# Substitutions in a minibinder against a Toprim domain-containing protein

The target was a Toprim domain-containing protein from Candidatus Bathyarchaeota archaeon.

Target sequence: MKINQKRKKAMDELVSLLKEIHCYVDVIIVEGARDIKALKNFGCQAEIETLAHVGLGDYELAEQIASRYNRVLILTDYDAEGICLNQKFSSIFEHKDVKIDKELRNRIRRLMTIIGVYAIESLDNIKENLNV

Starting binder sequence: MERIEEKLEEVAKYRPFRGFEERVRRWLEQGAVSDEMAKRMFREQLRMIAEKYGLKLSEEDIEKMADIVVERLKKAIAQ

Here is the predicted structure of the unmutated complex.
């Protein structure tokens, strides 16, 4: 499938952003392992933590993250469930001394919408087709 | 004993600083960040740590500390 000029420009911007994102946030929180793989394939060098934990409550996970990092990006999917997860963990982090980068999440959402994808793990398929 | 080095020693007790230092060392080794970007990133981290833990660091202190940390990392990389 061919990408029009607008989608290709948005993809180039997203690739560039993800390659330098470690300069702006300390950790990216994702839903699972497929998201980690997708972000690393885009050249992301920031630390990535998943929400998929056995034996930890949400507050315990948030405490461990807050003890290790100062700047957090919550990058769950942009479907109903992912938005709910973002709201939940943003609320939990509200009481921890960390900075949640909501503007960067919104920037990535806008780029992904232009590209036509809504799940982080789906980025693997689009990058391969664009040959970037 | 120099005052700036004592302040660095105090900041180094905090886990977010030590973890960040390890990551920046790796990025400098790999060419993933420039010296100037590393200094900017350390200045921001130092401001956040000072606020989070109630440390009194002037902007002059922060600039000197960031310069010293990056130079130490570069020396360690070069051996």
């Amino acid at each position: 499938m061919k990408i029009n000029q607008k989608r290709k420009k948005a993809m180039d911007e997203l690739v560039s952003l993800l390659k330098e994102i470690h300069c702006y946030v300390d950790v990216i929180i994702v839903e699972g392992a497929r998201d980690i793989k997708a972000l690393k394939n885009f050249g992301c060098q920031a630390e990535i933590e998943t929400l998929a934990h056995v034996g930890l409550g949400d507050y315990e996970l948030a405490e461990q993250i807050a003890s290790r990092y100062n700047r957090v990006l919550i990058l769950t999917d942009y479907d109903a469930e992912g938005i709910c997860l973002n709201q939940k963990f943003s609320s939990i982090f509200e009481h921890k001394d960390v900075k949640i980068d909501k503007e960067l999440r919104n920037r990535i959402r806008r780029l992904m919408t232009i590209i036509g994808v809504y799940a982080i793990e789906s980025l693997d398929n689009i990058k391969e087709n664009l040959n970037v | 004993m120099e005052r700036i080095e004592e302040k660095l020693e105090e900041v180094a007790k905090y886990r977010p600083f030590r973890g960040f230092e390890e990551r920046v060392r790796r990025w400098l080794e790999q060419g993933a960040v420039s010296d100037e970007m590393a200094k900017r990133m350390f200045r921001e981290q130092l401001r956040m740590i000072a606020e989070k833990y109630g440390l009194k660091l002037s902007e002059e202190d922060i600039e000197k500390m960031a310069d010293i940390v990056v130079e130490r990392l570069k020396k360690a990389i070069a051996q």

All structures and changes in binding described here were computed, and none was checked by measurement.

## Around target N70 and D26

The first candidate carried I49S, in helix 3 of the binder, where the isoleucine had only grazed target N70. It was predicted to be a better binder than the starting design. S49 formed a hydrogen bond with N70, while binder P16 gained packing against target Y69 and binder K52 a hydrogen bond to the Y69 backbone. A small hydroxyl probably suited the asparagine's polar amide better than a branched hydrocarbon did. This candidate became the current lead.

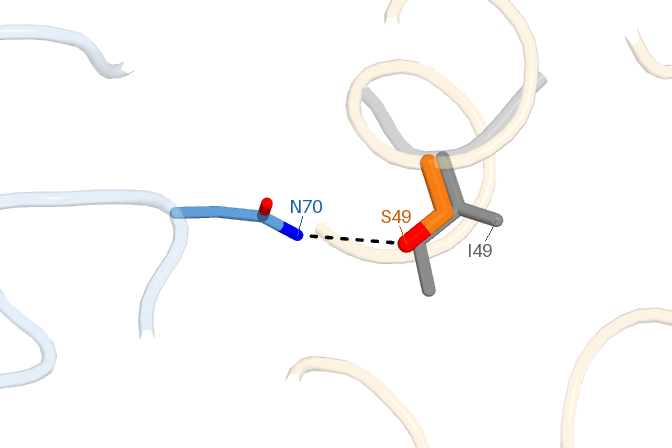
Binder I49S beside target N70, with the old side chain in gray, the new one in orange and target residues in blue. Only one of the repeated predictions is pictured each time, with dashes for its possible hydrogen bonds; some don't hold up in repeat predictions, and the text doesn't count them.

F20K, in helix 2, replaced a phenylalanine that lightly touched target D26 and R71. With this substitution, modelled binding weakened, and it was dropped. K20 made a salt bridge to D26, and the backbone of binder A32 bonded to target H22. However, binder Q45 lost its hydrogen bond to target D26, binder S49 its bond to target N70, and binder P16 its packing on target Y69. The new charge pair may have cost more in neighboring contacts than it supplied.

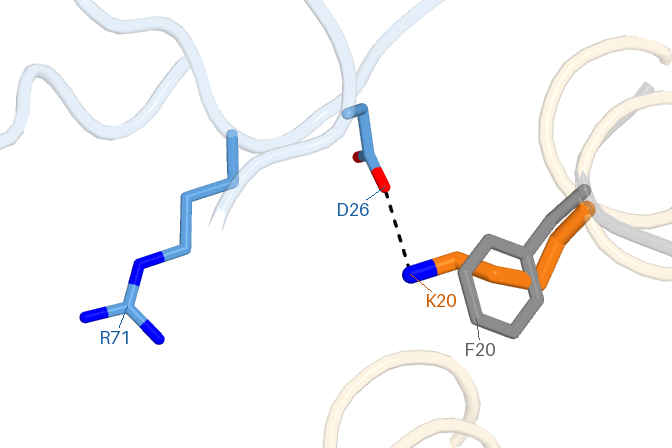
Binder F20K with target D26 and R71.

K52Y changed a helix 3 lysine that hydrogen-bonded to target N70 and to the backbone of target A66, Y69 and D97, and also rested against D97. Our calculations indicated that it strongly disfavored complex formation, so the current lead stood. No reliable bound arrangement emerged. A lysine's flexible chain ends in an ammonium group that can donate hydrogen bonds in several directions, which a rigid tyrosine probably could not imitate.

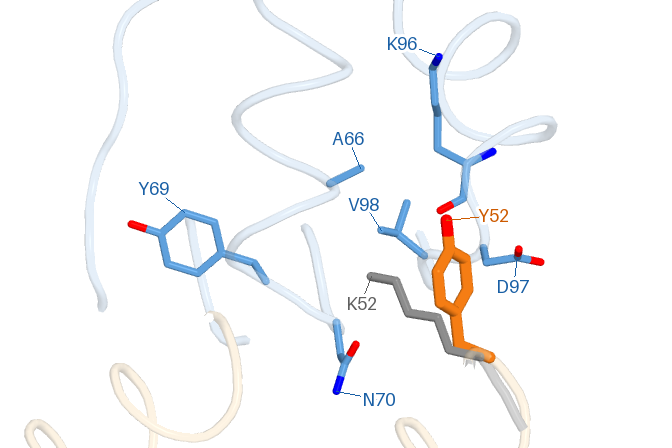
Binder K52Y laid onto the earlier design's pose, near target A66, Y69, N70 and D97.

## The surface near target E47 and R68

The next candidate paired R26M in helix 2 with Y53Q in helix 3. In the current lead, R26 had only marginal contact with target E47, as did Y53 with target S67. Predicted affinity fell sharply, and neither substitution was kept. The binder could not be placed with confidence, and the sparse original contacts did not explain so large a loss.

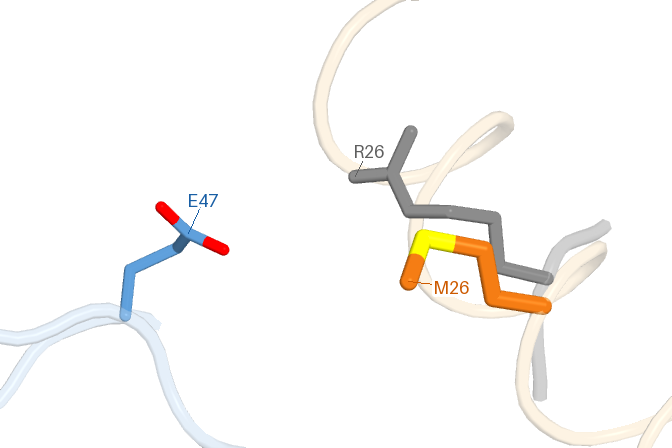
Binder R26M superimposed on the earlier design's pose, beside target E47.

R23D and E44V came together. Binder R23, in helix 2, lay against target E47 and Y69, while binder E44, in helix 3, packed and formed a salt bridge with target R71. The prediction marked this as a far worse binder, and it was set aside. Its position on the target was uncertain. An aspartate near E47 could have been repelled, and valine could not pair with R71's charge, so either substitution might have been responsible.

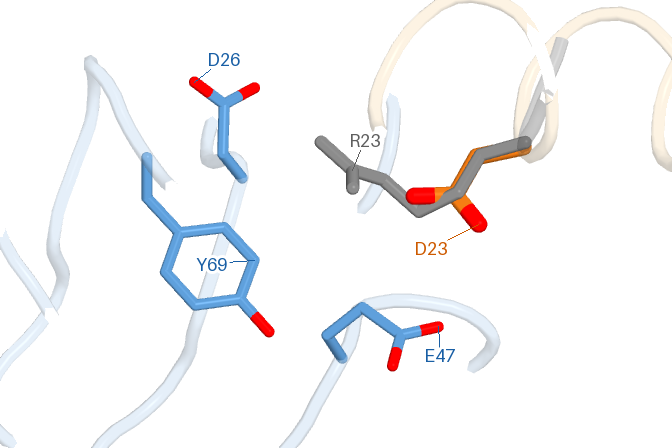
Binder R23D laid onto the earlier design's pose, with target D26, E47 and Y69.

G19I added a side chain in helix 2, where glycine had made no consistent contact with the target. With G19I, computed binding weakened, and the glycine stayed. I19 leaned on target R68, while binder R23 gained a salt bridge to target E47 but lost its packing on target Y69. The extra bulk may have fitted poorly here, although the contacts gave no clear cause.

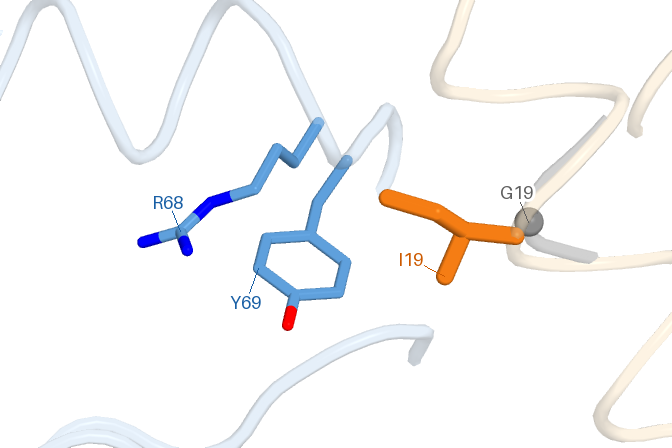
Binder G19I with target R68 and Y69.

## Near target H22 and Q45

F20I was combined with the loop substitution A32S. Binder F20 had brushed target D26 and R71, and binder A32 had brushed target H22 and Q45. Our calculations indicated that the pair favored complex formation. I20 remained only just in contact with D26, whereas S32 and binder W27 both gained hydrogen bonds to target Q45. These bonds plausibly secured this side of the interface, but neither substitution was tested alone. Both joined I49S in the current lead.

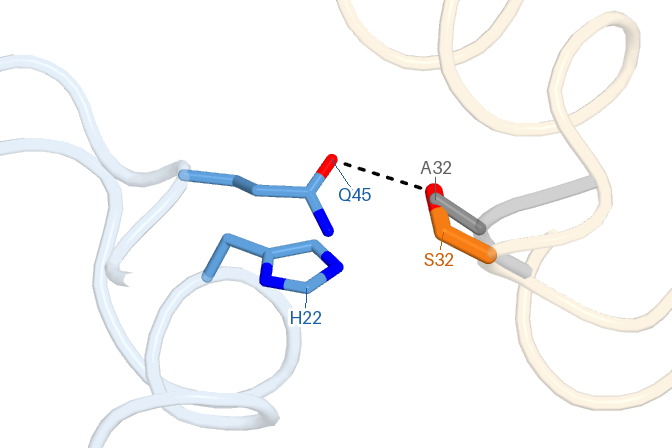
Binder A32S with target H22 and Q45.

## Along target A66 to R71

P16A was tried with K52Y. Binder P16, in helix 2, nestled against target S67, R68, Y69 and N70, and binder K52 held its hydrogen bonds to N70 and the target backbone. Predicted affinity went down steeply, and the pair was discarded. A16 touched only Y69, while Y52 lay against target N70, D97 and V98 and bonded to the V98 backbone. Binder R23 gained a salt bridge to target D26 and binder Y53 a bond to N70, but binder W27, Q45 and S49 each lost a hydrogen bond. The tyrosine apparently reorganized the polar contacts, and the reduced packing at position 16 may have added to the cost.

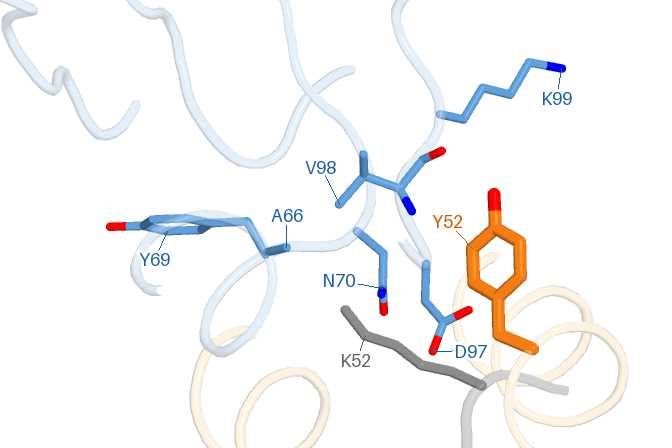
Binder K52Y among target A66, Y69, N70, D97, V98 and K99.

G19I was then tested in the updated current lead, where G19 still had no steady partner on the target. It was again predicted to be a worse binder and was not adopted. I19 packed against target R68 with no other contacts changing. The earlier shift in binder R23 therefore could not explain both results, and the contacts left the penalty unexplained.

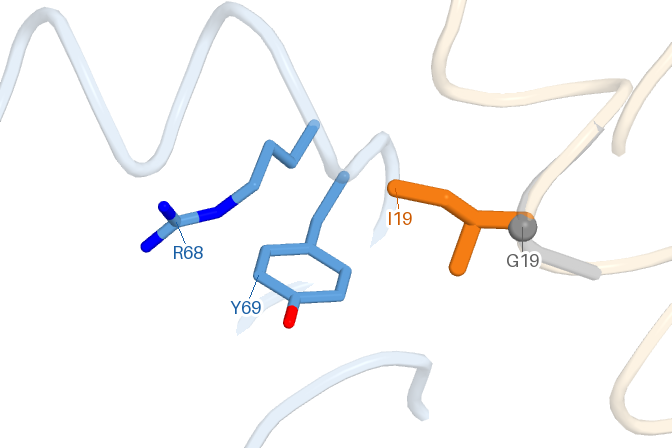
Binder G19I beside target R68 and Y69.

Another candidate combined P16A with R23E, replacing the proline that lay along target S67 to N70 and the arginine that rested on target E47 and Y69. With these substitutions, expected binding weakened greatly, leaving the current lead unchanged. The model offered no dependable complex. Lost proline packing and a negative charge facing target E47 were both plausible causes.

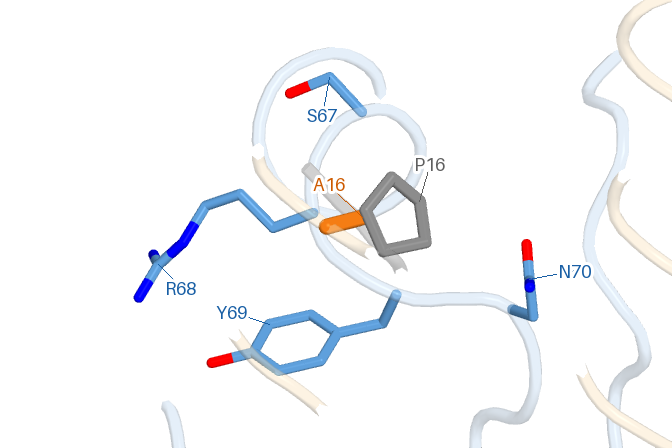
Binder P16A superimposed on the earlier design's pose, with target S67, R68, Y69 and N70.

K52V and Y53M altered neighbors in helix 3: the lysine bonded to target N70 and the surrounding backbone, and the tyrosine that skimmed target S67. Our calculations indicated that they strongly disfavored association, and both were left behind. No binding geometry could be trusted. Valine's side chain cannot donate hydrogen bonds, which offered a likely explanation, though Y53M could also have contributed.

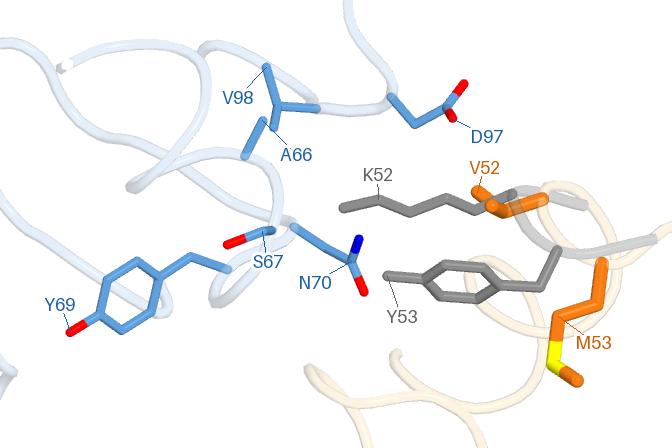
Binder K52V and Y53M with target A66, S67, Y69, N70, D97 and V98.

Q45N and M48I also lay in helix 3. Binder Q45 had hydrogen-bonded to target D26 and N70, and binder M48 had packed against target N70, R71 and K99. Predicted affinity for this variant went up. N45 kept the glutamine's partners and added a backbone hydrogen bond to N70, while I48 preserved the methionine's packing. Salt bridges appeared from binder R23 to target D26 and from binder E44 to target K99, although binder K52 lost its bond to the backbone of target D97. The shorter side chains may have let the helix settle more snugly, but their contributions could not be separated. Both were carried into the current lead.

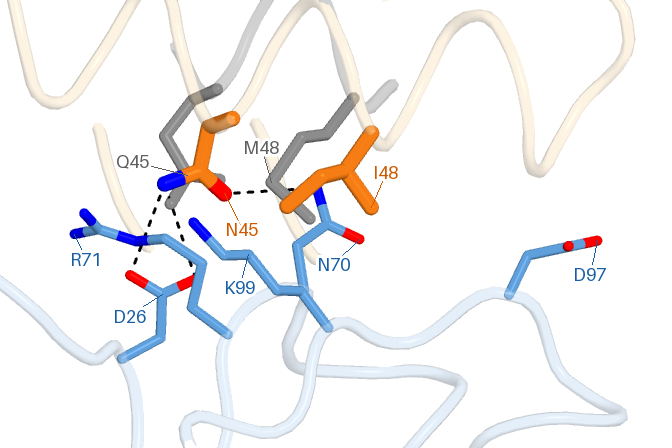
Binder Q45N and M48I with target D26, N70, R71, D97 and K99.

## Target R68 and the D97 loop

R15M was paired with E51K. Binder R15, in helix 2, lay against the similarly charged target R68, and binder E51, in helix 3, scarcely reached target D97. The prediction was a roughly neutral change, so the current lead was retained. M15 still touched R68, and K51 packed and formed a salt bridge with D97, but binder N45 lost its hydrogen bond to target D26. That loss may have offset the better charge matching, or the charges may have mattered little because water screened them.

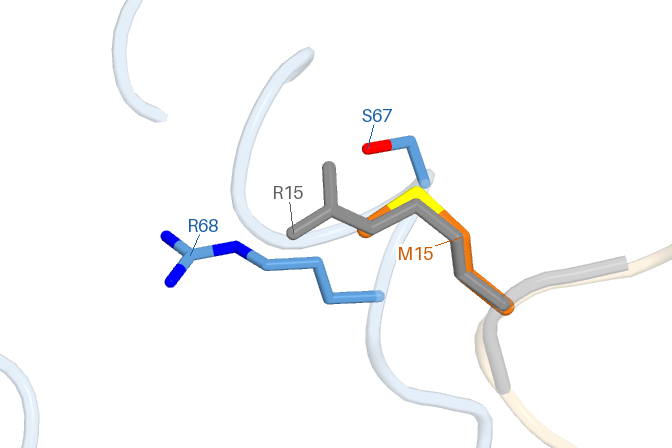
Binder R15M with target S67 and R68.

K52F and Y53T followed. K52 now bonded to target N70 and the backbone of target A66 and Y69 while resting on target D97, and Y53 still skimmed target S67. With this pair, modelled binding weakened severely, and it was rejected. F52 lay against target D97, V98 and K99, and T53 had no stable contact. Binder R15 moved its packing from target R68 to S67, and binder E51 replaced E44 in the salt bridge to target K99. Aromatic packing seemed a poor exchange for the lysine's hydrogen bonds, though the part played by Y53T remained unknown.

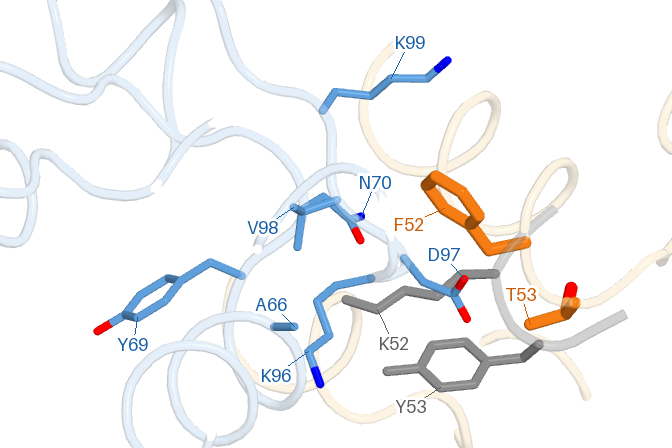
Binder K52F and Y53T near target A66, Y69, N70 and K96 to K99.

R15K and I20K put lysines in helix 2, where R15 had pressed against target R68 and I20 had lightly touched target D26 and R71. Our calculations indicated that this candidate strongly disfavored complex formation, and it went no further. K15 kept the R68 contact and K20 formed a salt bridge with D26, but binder W27 lost its hydrogen bond to target Q45 and binder E44 its salt bridge to target K99. As with F20K, a lysine pairing with D26 came with losses elsewhere, suggesting that it disturbed the wider fit. R15K may have shared responsibility.

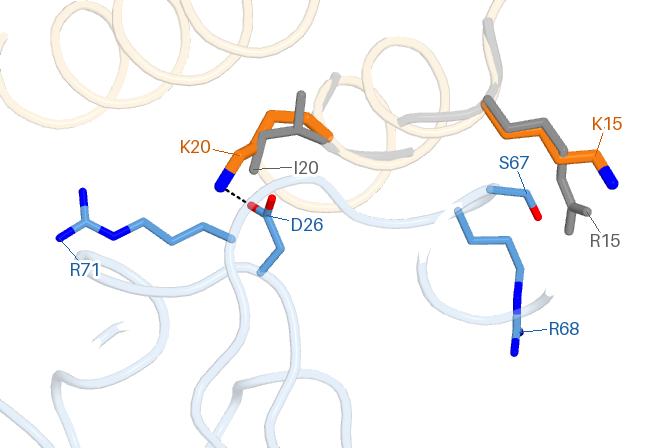
Binder R15K and I20K with target D26, S67, R68 and R71.

## Across the faces of binder helices 2 and 3

Q30M replaced a helix 2 glutamine that made only glancing contact with target Q45. Predicted affinity stayed about the same, and the substitution was not kept. M30 was just as peripheral, although the backbone of binder S32 gained a hydrogen bond to target H22. Neither side chain at position 30 appeared to contribute much.

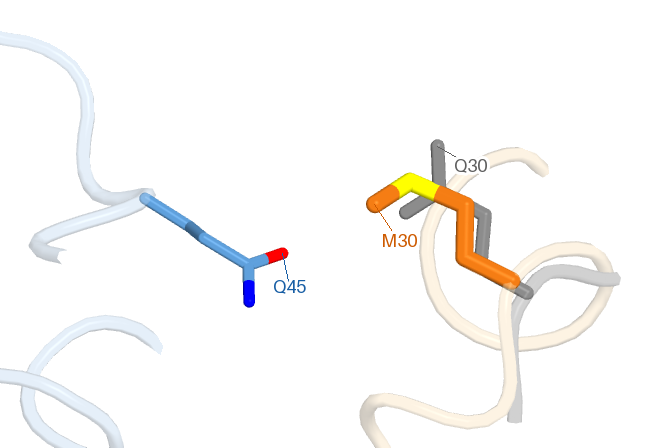
Binder Q30M beside target Q45.

P16D came with R23Y. The proline had packed along target S67 to N70, and the arginine had paired with target D26 while lying on target E47 and Y69. This was predicted to be a much worse binder, and the current lead stood. No convincing placement was found. Aspartate would have brought a charge into a close-packed site, and tyrosine could not keep the salt bridge, so either might have hurt.

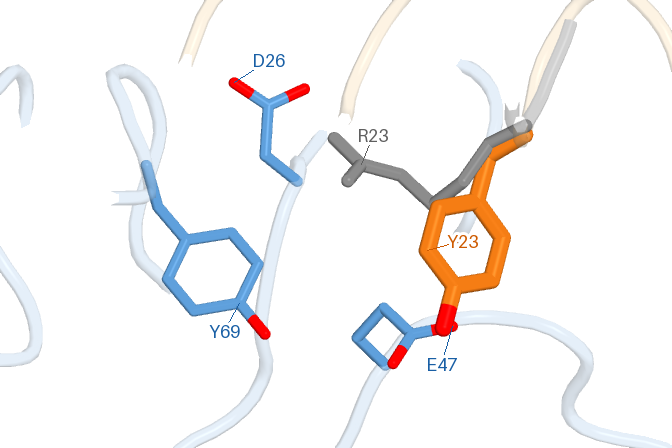
Binder R23Y laid onto the earlier design's pose, with target D26, E47 and Y69.

W27F shrank a helix 2 aromatic residue that packed against target H22 and Q45 and hydrogen-bonded to the latter. With W27F, computed binding held roughly steady, and the current lead kept its tryptophan. F27 touched only H22, to which the backbone of binder S32 gained a hydrogen bond. That bond may have compensated, or the ring's contact with H22 may have been what mattered most.

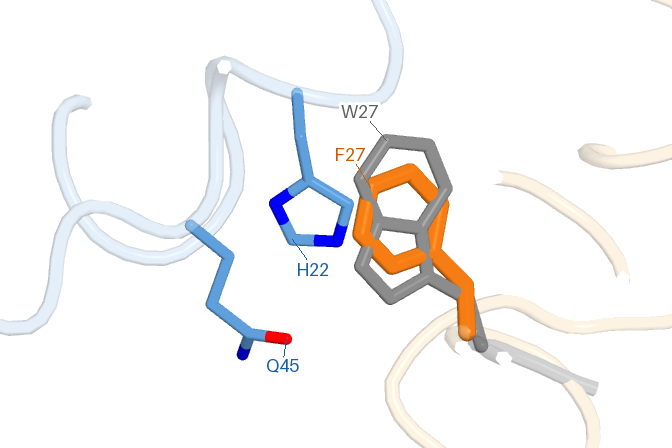
Binder W27F with target H22 and Q45.

S49E and K52L replaced helix 3 residues that both hydrogen-bonded to target N70, with K52 also bonding to the backbone of target A66 and Y69. Our calculations indicated that the pair strongly disfavored binding, and it was not adopted. The complex could not be modelled reliably. Neither leucine nor a charged glutamate offers a side-chain hydrogen-bond donor, so the network around N70 probably suffered.

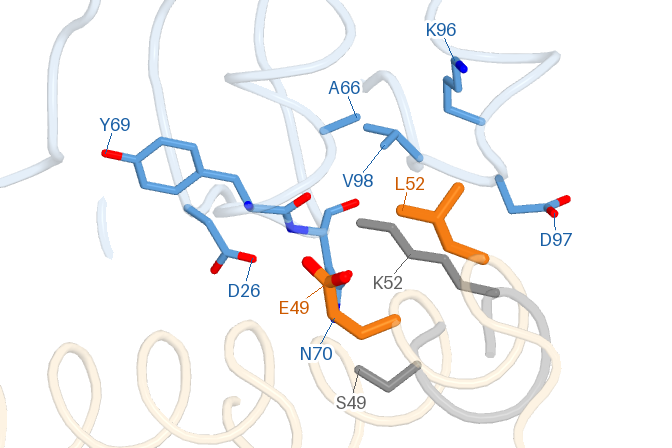
Binder S49E and K52L superimposed on the earlier design's pose, near target D26, A66, Y69, N70 and D97.

## The whole interface

The best design carried F20I, A32S, Q45N, M48I and I49S. It was predicted to bind far better than the starting design, and its interface was modelled with confidence.

Final binder sequence: MERIEEKLEEVAKYRPFRGIEERVRRWLEQGSVSDEMAKRMFRENLRISAEKYGLKLSEEDIEKMADIVVERLKKAIAQ

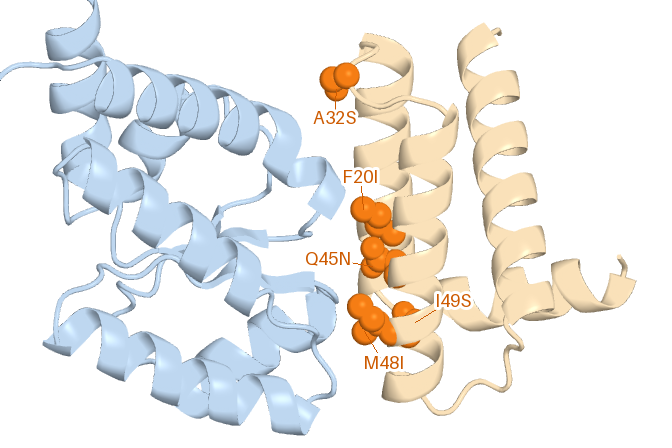
The final complex, with the target in pale blue, the binder in pale orange and the side chains that differ from the start as orange spheres.

The predictions favored a polar network from binder helix 3 around target N70: lysine at 52 reaching the target backbone, a small hydroxyl at 49, and asparagine at 45 together with isoleucine at 48. Nearby, binder E44 paired with target K99, and binder M37 and M41, which were never varied, covered target C23. In helix 2, the favored designs kept proline at 16 against target S67 to N70 and arginine at 23 near the acidic target D26 and E47, although these positions were only changed in pairs. Either tryptophan or phenylalanine at 27 served against target H22, and serine at 32 was favored together with isoleucine at 20.

The predictions argued against aromatic or aliphatic replacements for binder K52, isoleucine at 19 and lysine at 20. Less directly, they also argued against acidic residues at 16 or 23 and against replacing binder Y53. Overall, they favored short side chains that extended the existing hydrogen bonds to the target, and a new salt bridge or packing contact was not enough to improve expected binding.